# Binder edits against secondary thiamine-phosphate synthase

The target is a bacterial secondary thiamine-phosphate synthase enzyme.

Target sequence: MKLSEVSVRTGRRYEFVSITEEVRRAVARSGVREGVCVVSSSHTTAAVTVNEDYDPDVARDLTAASEALINALDVSFEHAEGNSDSHLLASLFGQSETLLVRDGELQLGRWQGVFLAEFDGPRDRTVRVAVLAG

Starting minibinder: SMLEDLYRRMAGNALVFARAQFDASGHKDKAELERILQKARDSLAKAKNADEVAQAIADLLEDFLKLMSQ

All structures and binding outcomes here are predicted by computation, not measured.

## L6D/E62V

This candidate puts aspartate in place of L6 on binder helix 1, and valine in place of E62 on helix 3. The starting design has no reliable placement on the target, so neither old residue has assignable contacts. The predicted verdict is an equivalent binder. Its placement is also uncertain, leaving nothing to interpret, and the start remains the parent sequence.

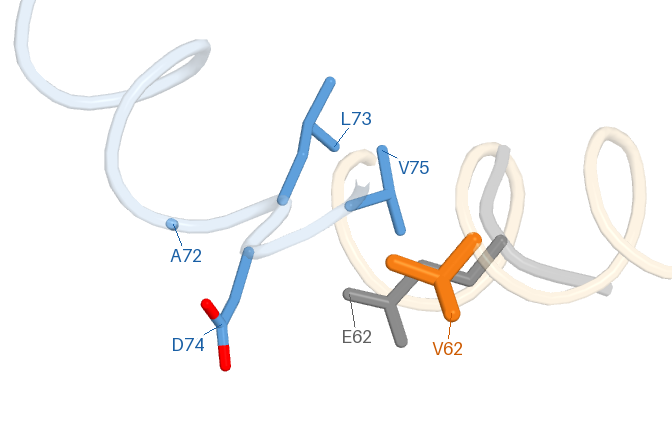
E62V with target A72, L73, D74 and V75, showing the old side chain in gray, the new in orange and target residues in blue. Each close-up shows one of several predicted models, with close polar atoms joined by dashes; some don't hold up in repeat predictions, and the text doesn't count them.

## F17W

Binder F17, on helix 1 and without known partners, becomes the larger tryptophan. Predicted target affinity is similar to that of the parent sequence. The model still cannot dock the binder convincingly, and the edit is set aside.

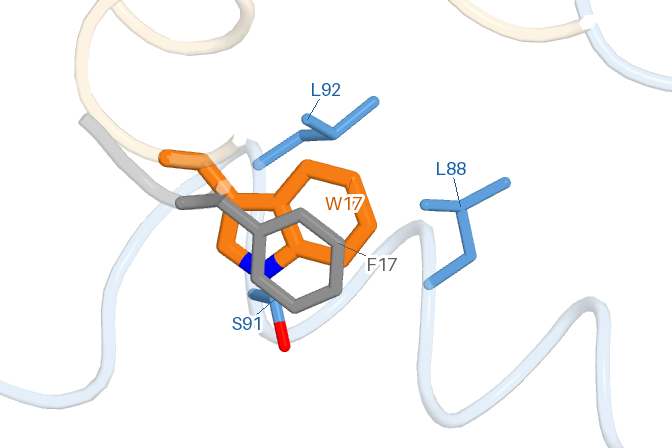
F17W with target L88, S91 and L92.

## I57L/E62T

On binder helix 3, I57 becomes leucine and E62 becomes threonine; neither has defined contacts beforehand. Against the parent sequence, I57L/E62T is predicted to make a better binder, and both edits are carried forward.

The complex is now interpretable. Binder L57 rests against target L69, while T62 contacts target D74 and hydrogen-bonds to its backbone. Removing a negative charge beside that aspartate may help, but E62V also removed it, alongside L6D, without a gain. The threonine hydroxyl or the leucine's shape could matter, and the two cannot be separated.

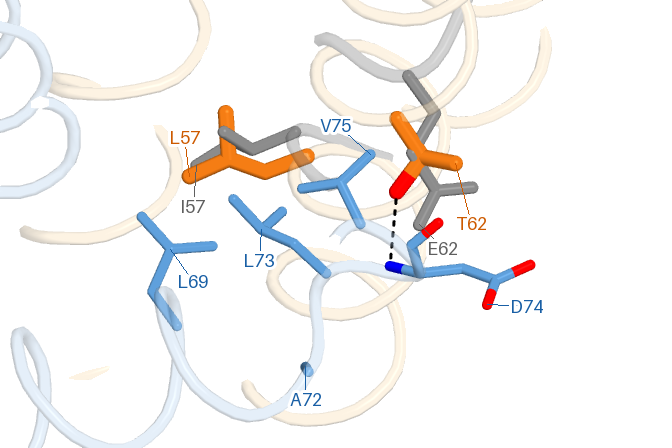
I57L/E62T with target L69, A72, L73, D74 and V75.

## A58Y/K66R

Binder A58, which grazes target L69, A72 and L73, becomes tyrosine. Further along helix 3, K66, which forms a salt bridge with target D74 and lies against V75, becomes arginine. For this candidate, predicted affinity declines, and the pair is dropped. The binder loses its defined placement, possibly because tyrosine is too bulky for the alanine's space.

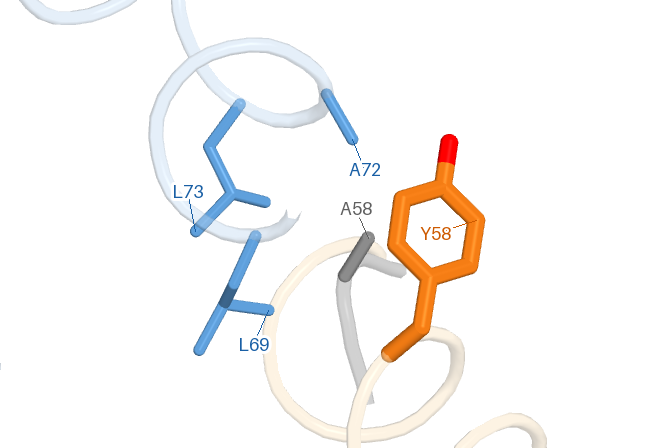
A58Y with target L69, A72 and L73.

## F17I/L61P

Isoleucine replaces binder F17, which leans on target L88 and S91, and proline replaces binder L61, which sits among target L69, L73 and L88. The computed verdict is a severely impaired binder with no dependable docking, so the parent sequence stays. Proline probably disrupts helix 3 while removing hydrophobic contact, though losing the aromatic ring at 17 may contribute.

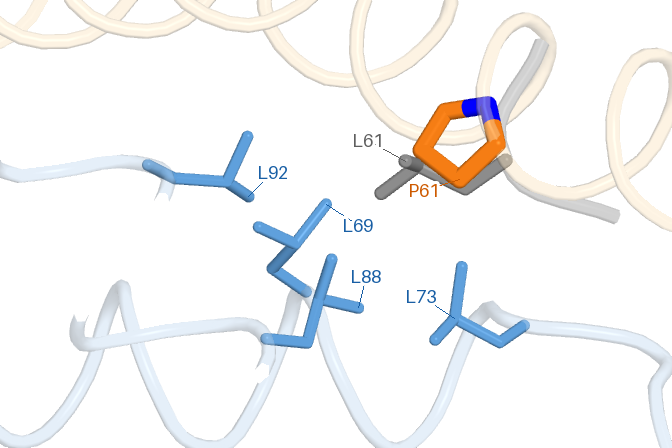
L61P with target L69, L73, L88 and L92.

## A58V/T62I

Valine replaces binder A58, lightly touching target L69, A72 and L73, and isoleucine replaces T62, the partner of the target D74 backbone. Modelled affinity is lower than for the parent sequence, which is retained.

V58 meets target A72 and I62 meets target L73, but isoleucine cannot supply threonine's hydrogen bond. Binder K66 also loses target D74 and V75, and binder Y7 loses its bond to the target A65 backbone. Such scattered losses suggest that the whole binder shifts, through either edit or both.

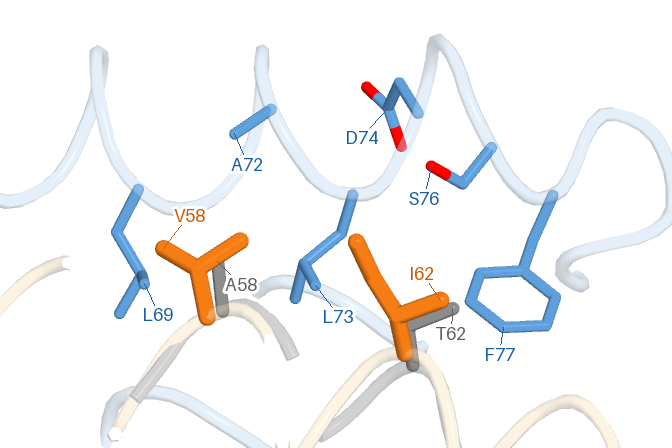
A58V/T62I with target L69, A72, L73, D74, S76 and F77.

## L61K

Here binder L61 alone changes, putting lysine where leucine meets target L69, L73 and L88. Against the parent sequence, L61K is predicted to leave a far poorer binder, and it is discarded. No reliable arrangement survives. Lysine suits a helix well, so the likely cost is burying a charge among leucines. Together with the proline result, this suggests that the patch needs a hydrophobic partner.

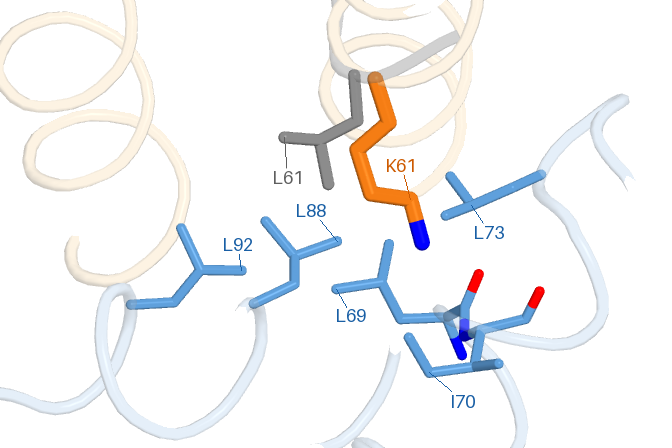
L61K, overlaid on the parent sequence's pose, with target L69, I70, L73, L88 and L92.

## A14M

Binder A14, on helix 1, just reaches target L92 and is lengthened to methionine. The computed affinity falls sharply, and alanine stays. The candidate cannot be placed with confidence. A light contact need not mean spare room: the small side chain may be what lets this helix approach the target.

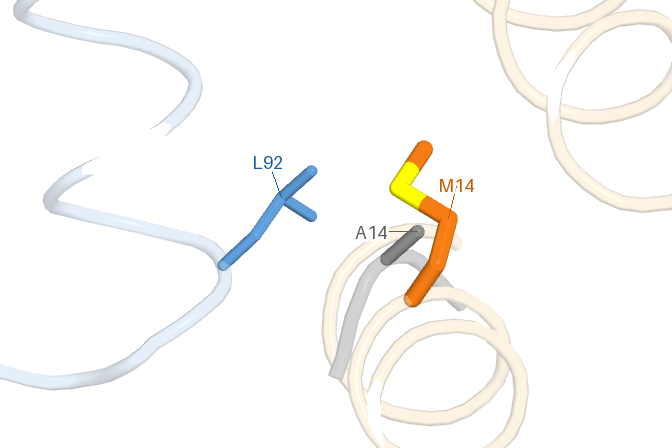
A14M with target L92.

## F17W with L57 and T62 present

Tryptophan again replaces binder F17, which in this parent sequence lies against target L88 and S91. The predicted verdict is an improved binder, and W17 is kept. Its partners are unchanged, so the broader ring plausibly covers them more fully. The same edit made no clear difference earlier, perhaps because extra surface helps only once the binder is seated.

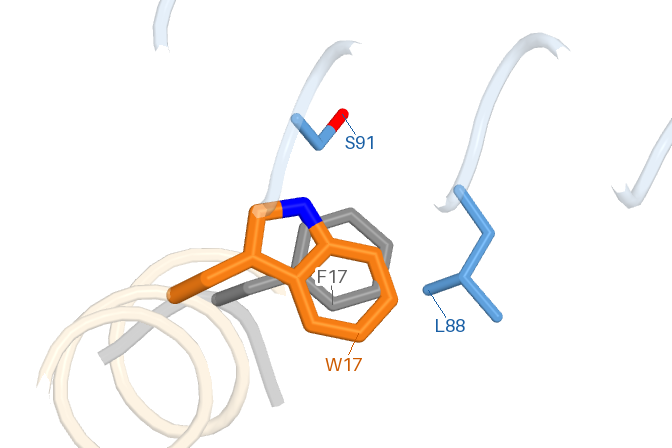
F17W with target L88 and S91.

## L3K

Near the beginning of helix 1, binder L3 brushes target A65 and is changed to lysine. Predicted affinity is lower than that of the parent sequence, so leucine stays. K3 makes no persistent target contact. So small a loss hardly explains the result, although leucine might also support the binder's own fold.

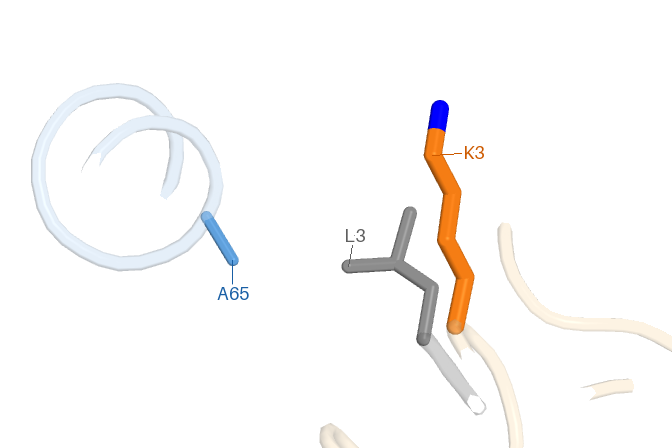
L3K with target A65.

## K66R

Binder K66, salt-bridged to target D74, becomes arginine, this time alone. Against the parent sequence, K66R is predicted to leave binding essentially unchanged, and it is not adopted. R66 keeps the salt bridge and adds a hydrogen bond to the D74 backbone. Either positive side chain seems to serve, which points to tyrosine as the likelier problem in A58Y/K66R.

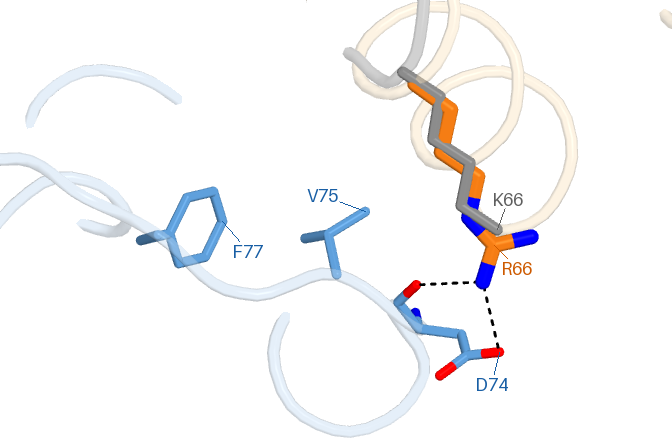
K66R with target D74, V75 and F77.

## Y7F

Binder Y7, on helix 1, rests on target A65 and hydrogen-bonds to its backbone; phenylalanine removes just the hydroxyl. For this candidate, modelled affinity declines, and tyrosine is retained. F7 still touches A65, so the missing hydrogen bond is the probable cost in this setting.

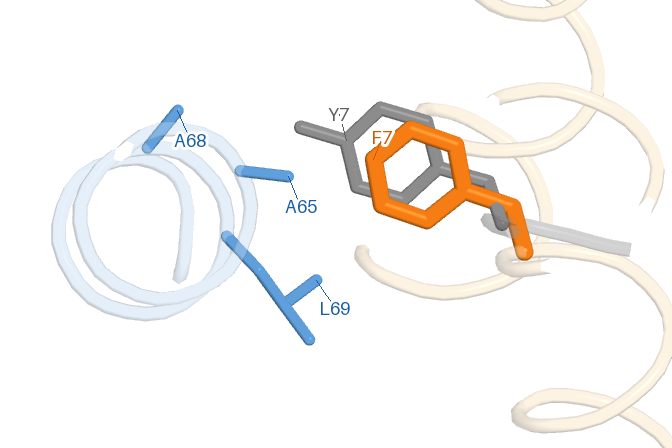
Y7F with target A65, A68 and L69.

## A54K

Binder A54, on helix 3, has only glancing contact with target L69 and becomes lysine. The computed verdict is a greatly improved binder, which becomes the parent sequence. K54 lies against both target A68 and L69, with no salt bridge seen. Its long hydrocarbon stem probably supplies the packing while the charged tip stays in water, an option lysine may lack at position 61.

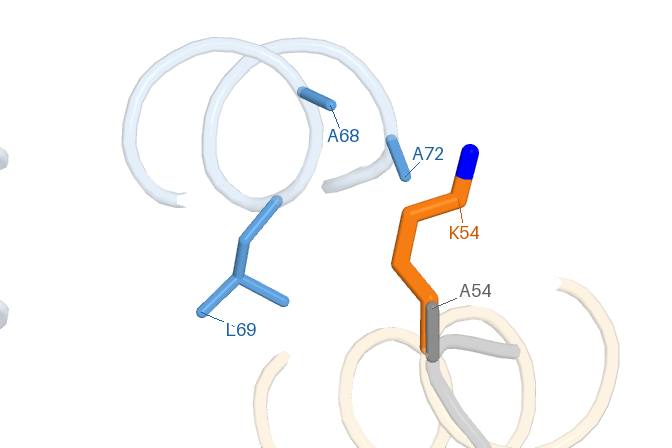
A54K with target A68, L69 and A72.

## K54L/A58M

Leucine replaces binder K54, which spans target A68 and L69, and methionine replaces A58, now settled against target A72. Expected affinity is much lower than for the parent sequence, and neither edit is kept.

M58 reaches target L69 and A72, but L54 finds no lasting partner. Binder Y7 also lets go of target A65, and binder L57 of target L69. Methionine may wedge the surfaces apart. Every enlargement of A58 accompanies a decline, though always with a second edit that could share the blame.

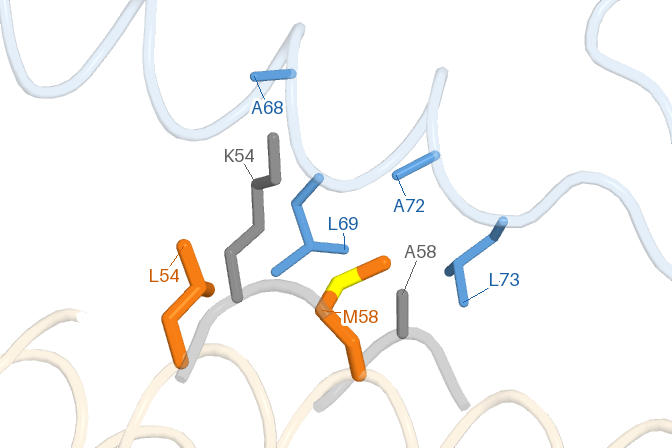
K54L/A58M with target A68, L69, A72 and L73.

## L6V/Y7F

Binder L6, against target L62 and F93, shrinks to valine, while Y7, bonded to the target A65 backbone, becomes phenylalanine. The pair is predicted to bind about as well as the parent sequence, which stands.

V6 keeps both partners, and F7 touches A65 without the hydrogen bond. The contacts do not explain why Y7F was costly alone yet is tolerated here. Valine may compensate, or K54, acquired in between, may make the bond less important.

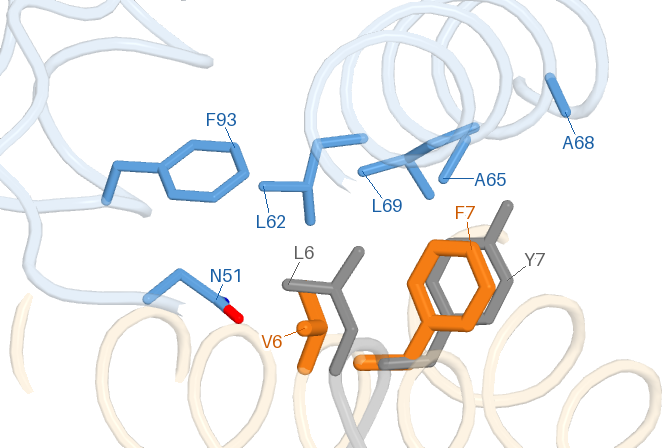
L6V/Y7F with target N51, L62, A65, A68, L69 and F93.

## M10L/V16A

On binder helix 1, M10, which contacts target L92 and F93, becomes leucine, and V16, with no consistent target partner, becomes alanine. For this candidate, predicted affinity improves, and both edits are kept.

L10 meets the same two residues, and A16 remains off the interface. The less flexible leucine may fit at a smaller entropic cost, while alanine favors a helix more than valine does. Neither edit is tested alone.

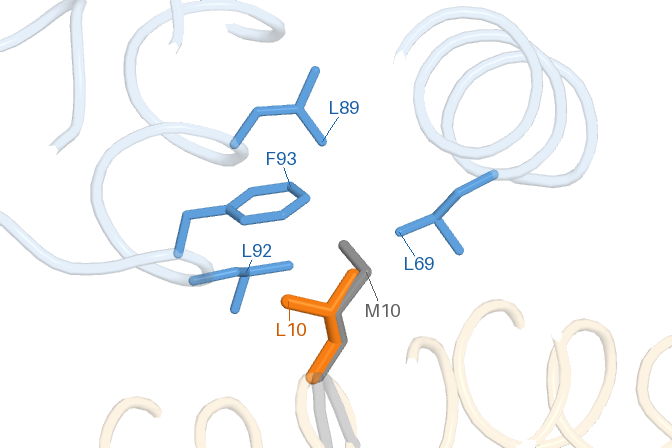
M10L with target L69, L89, L92 and F93.

## The resulting design and what the target favors

The best design carries M10L/V16A/F17W/A54K/I57L/E62T. It has a confidently modelled interface and is predicted to bind far better than the start.

Final sequence: SMLEDLYRRLAGNALAWARAQFDASGHKDKAELERILQKARDSLAKAKNADEVKQALADLLTDFLKLMSQ

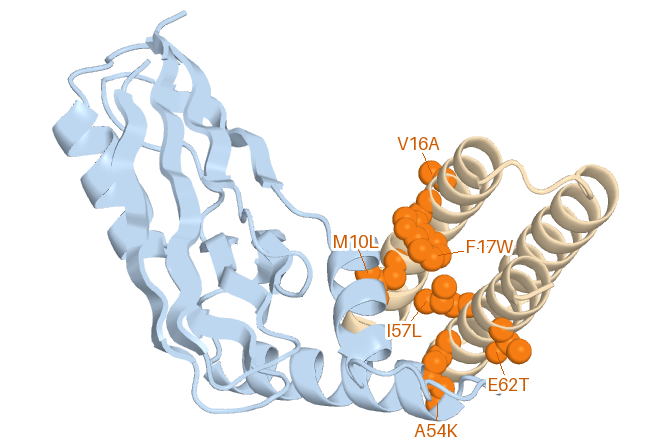
The whole final complex, with the target pale blue, the binder pale orange and side chains that differ from the start as orange spheres.

The predictions favor a hydrophobic face built from binder helices 1 and 3. At its center, L61 meets target L69, L73, L88 and L92. Aliphatic side chains at binder positions 6, 10, 57 and 65 extend the cover to target L62, F93, V75 and F77. Position 17 favors a broad aromatic ring over target L88 and S91, and position 54 a lysine lying across target A68 and L69.

Polar contacts surround this face. Target D74 is served by threonine at binder position 62 and by lysine or arginine at 66. On helix 1, R9 hydrogen-bonds to target T49 and the V50 backbone, N13 to the target L92 backbone, and Y7 to the target A65 backbone. The value of that last bond appears to depend on context, and binder R9, N13 and L65 are never varied.

The predictions argue against charge or proline at binder position 61, bulk at 14 and lysine at 3. Less certainly, because the evidence comes from paired edits, they favor keeping alanine at 58 and the hydroxyl at 62.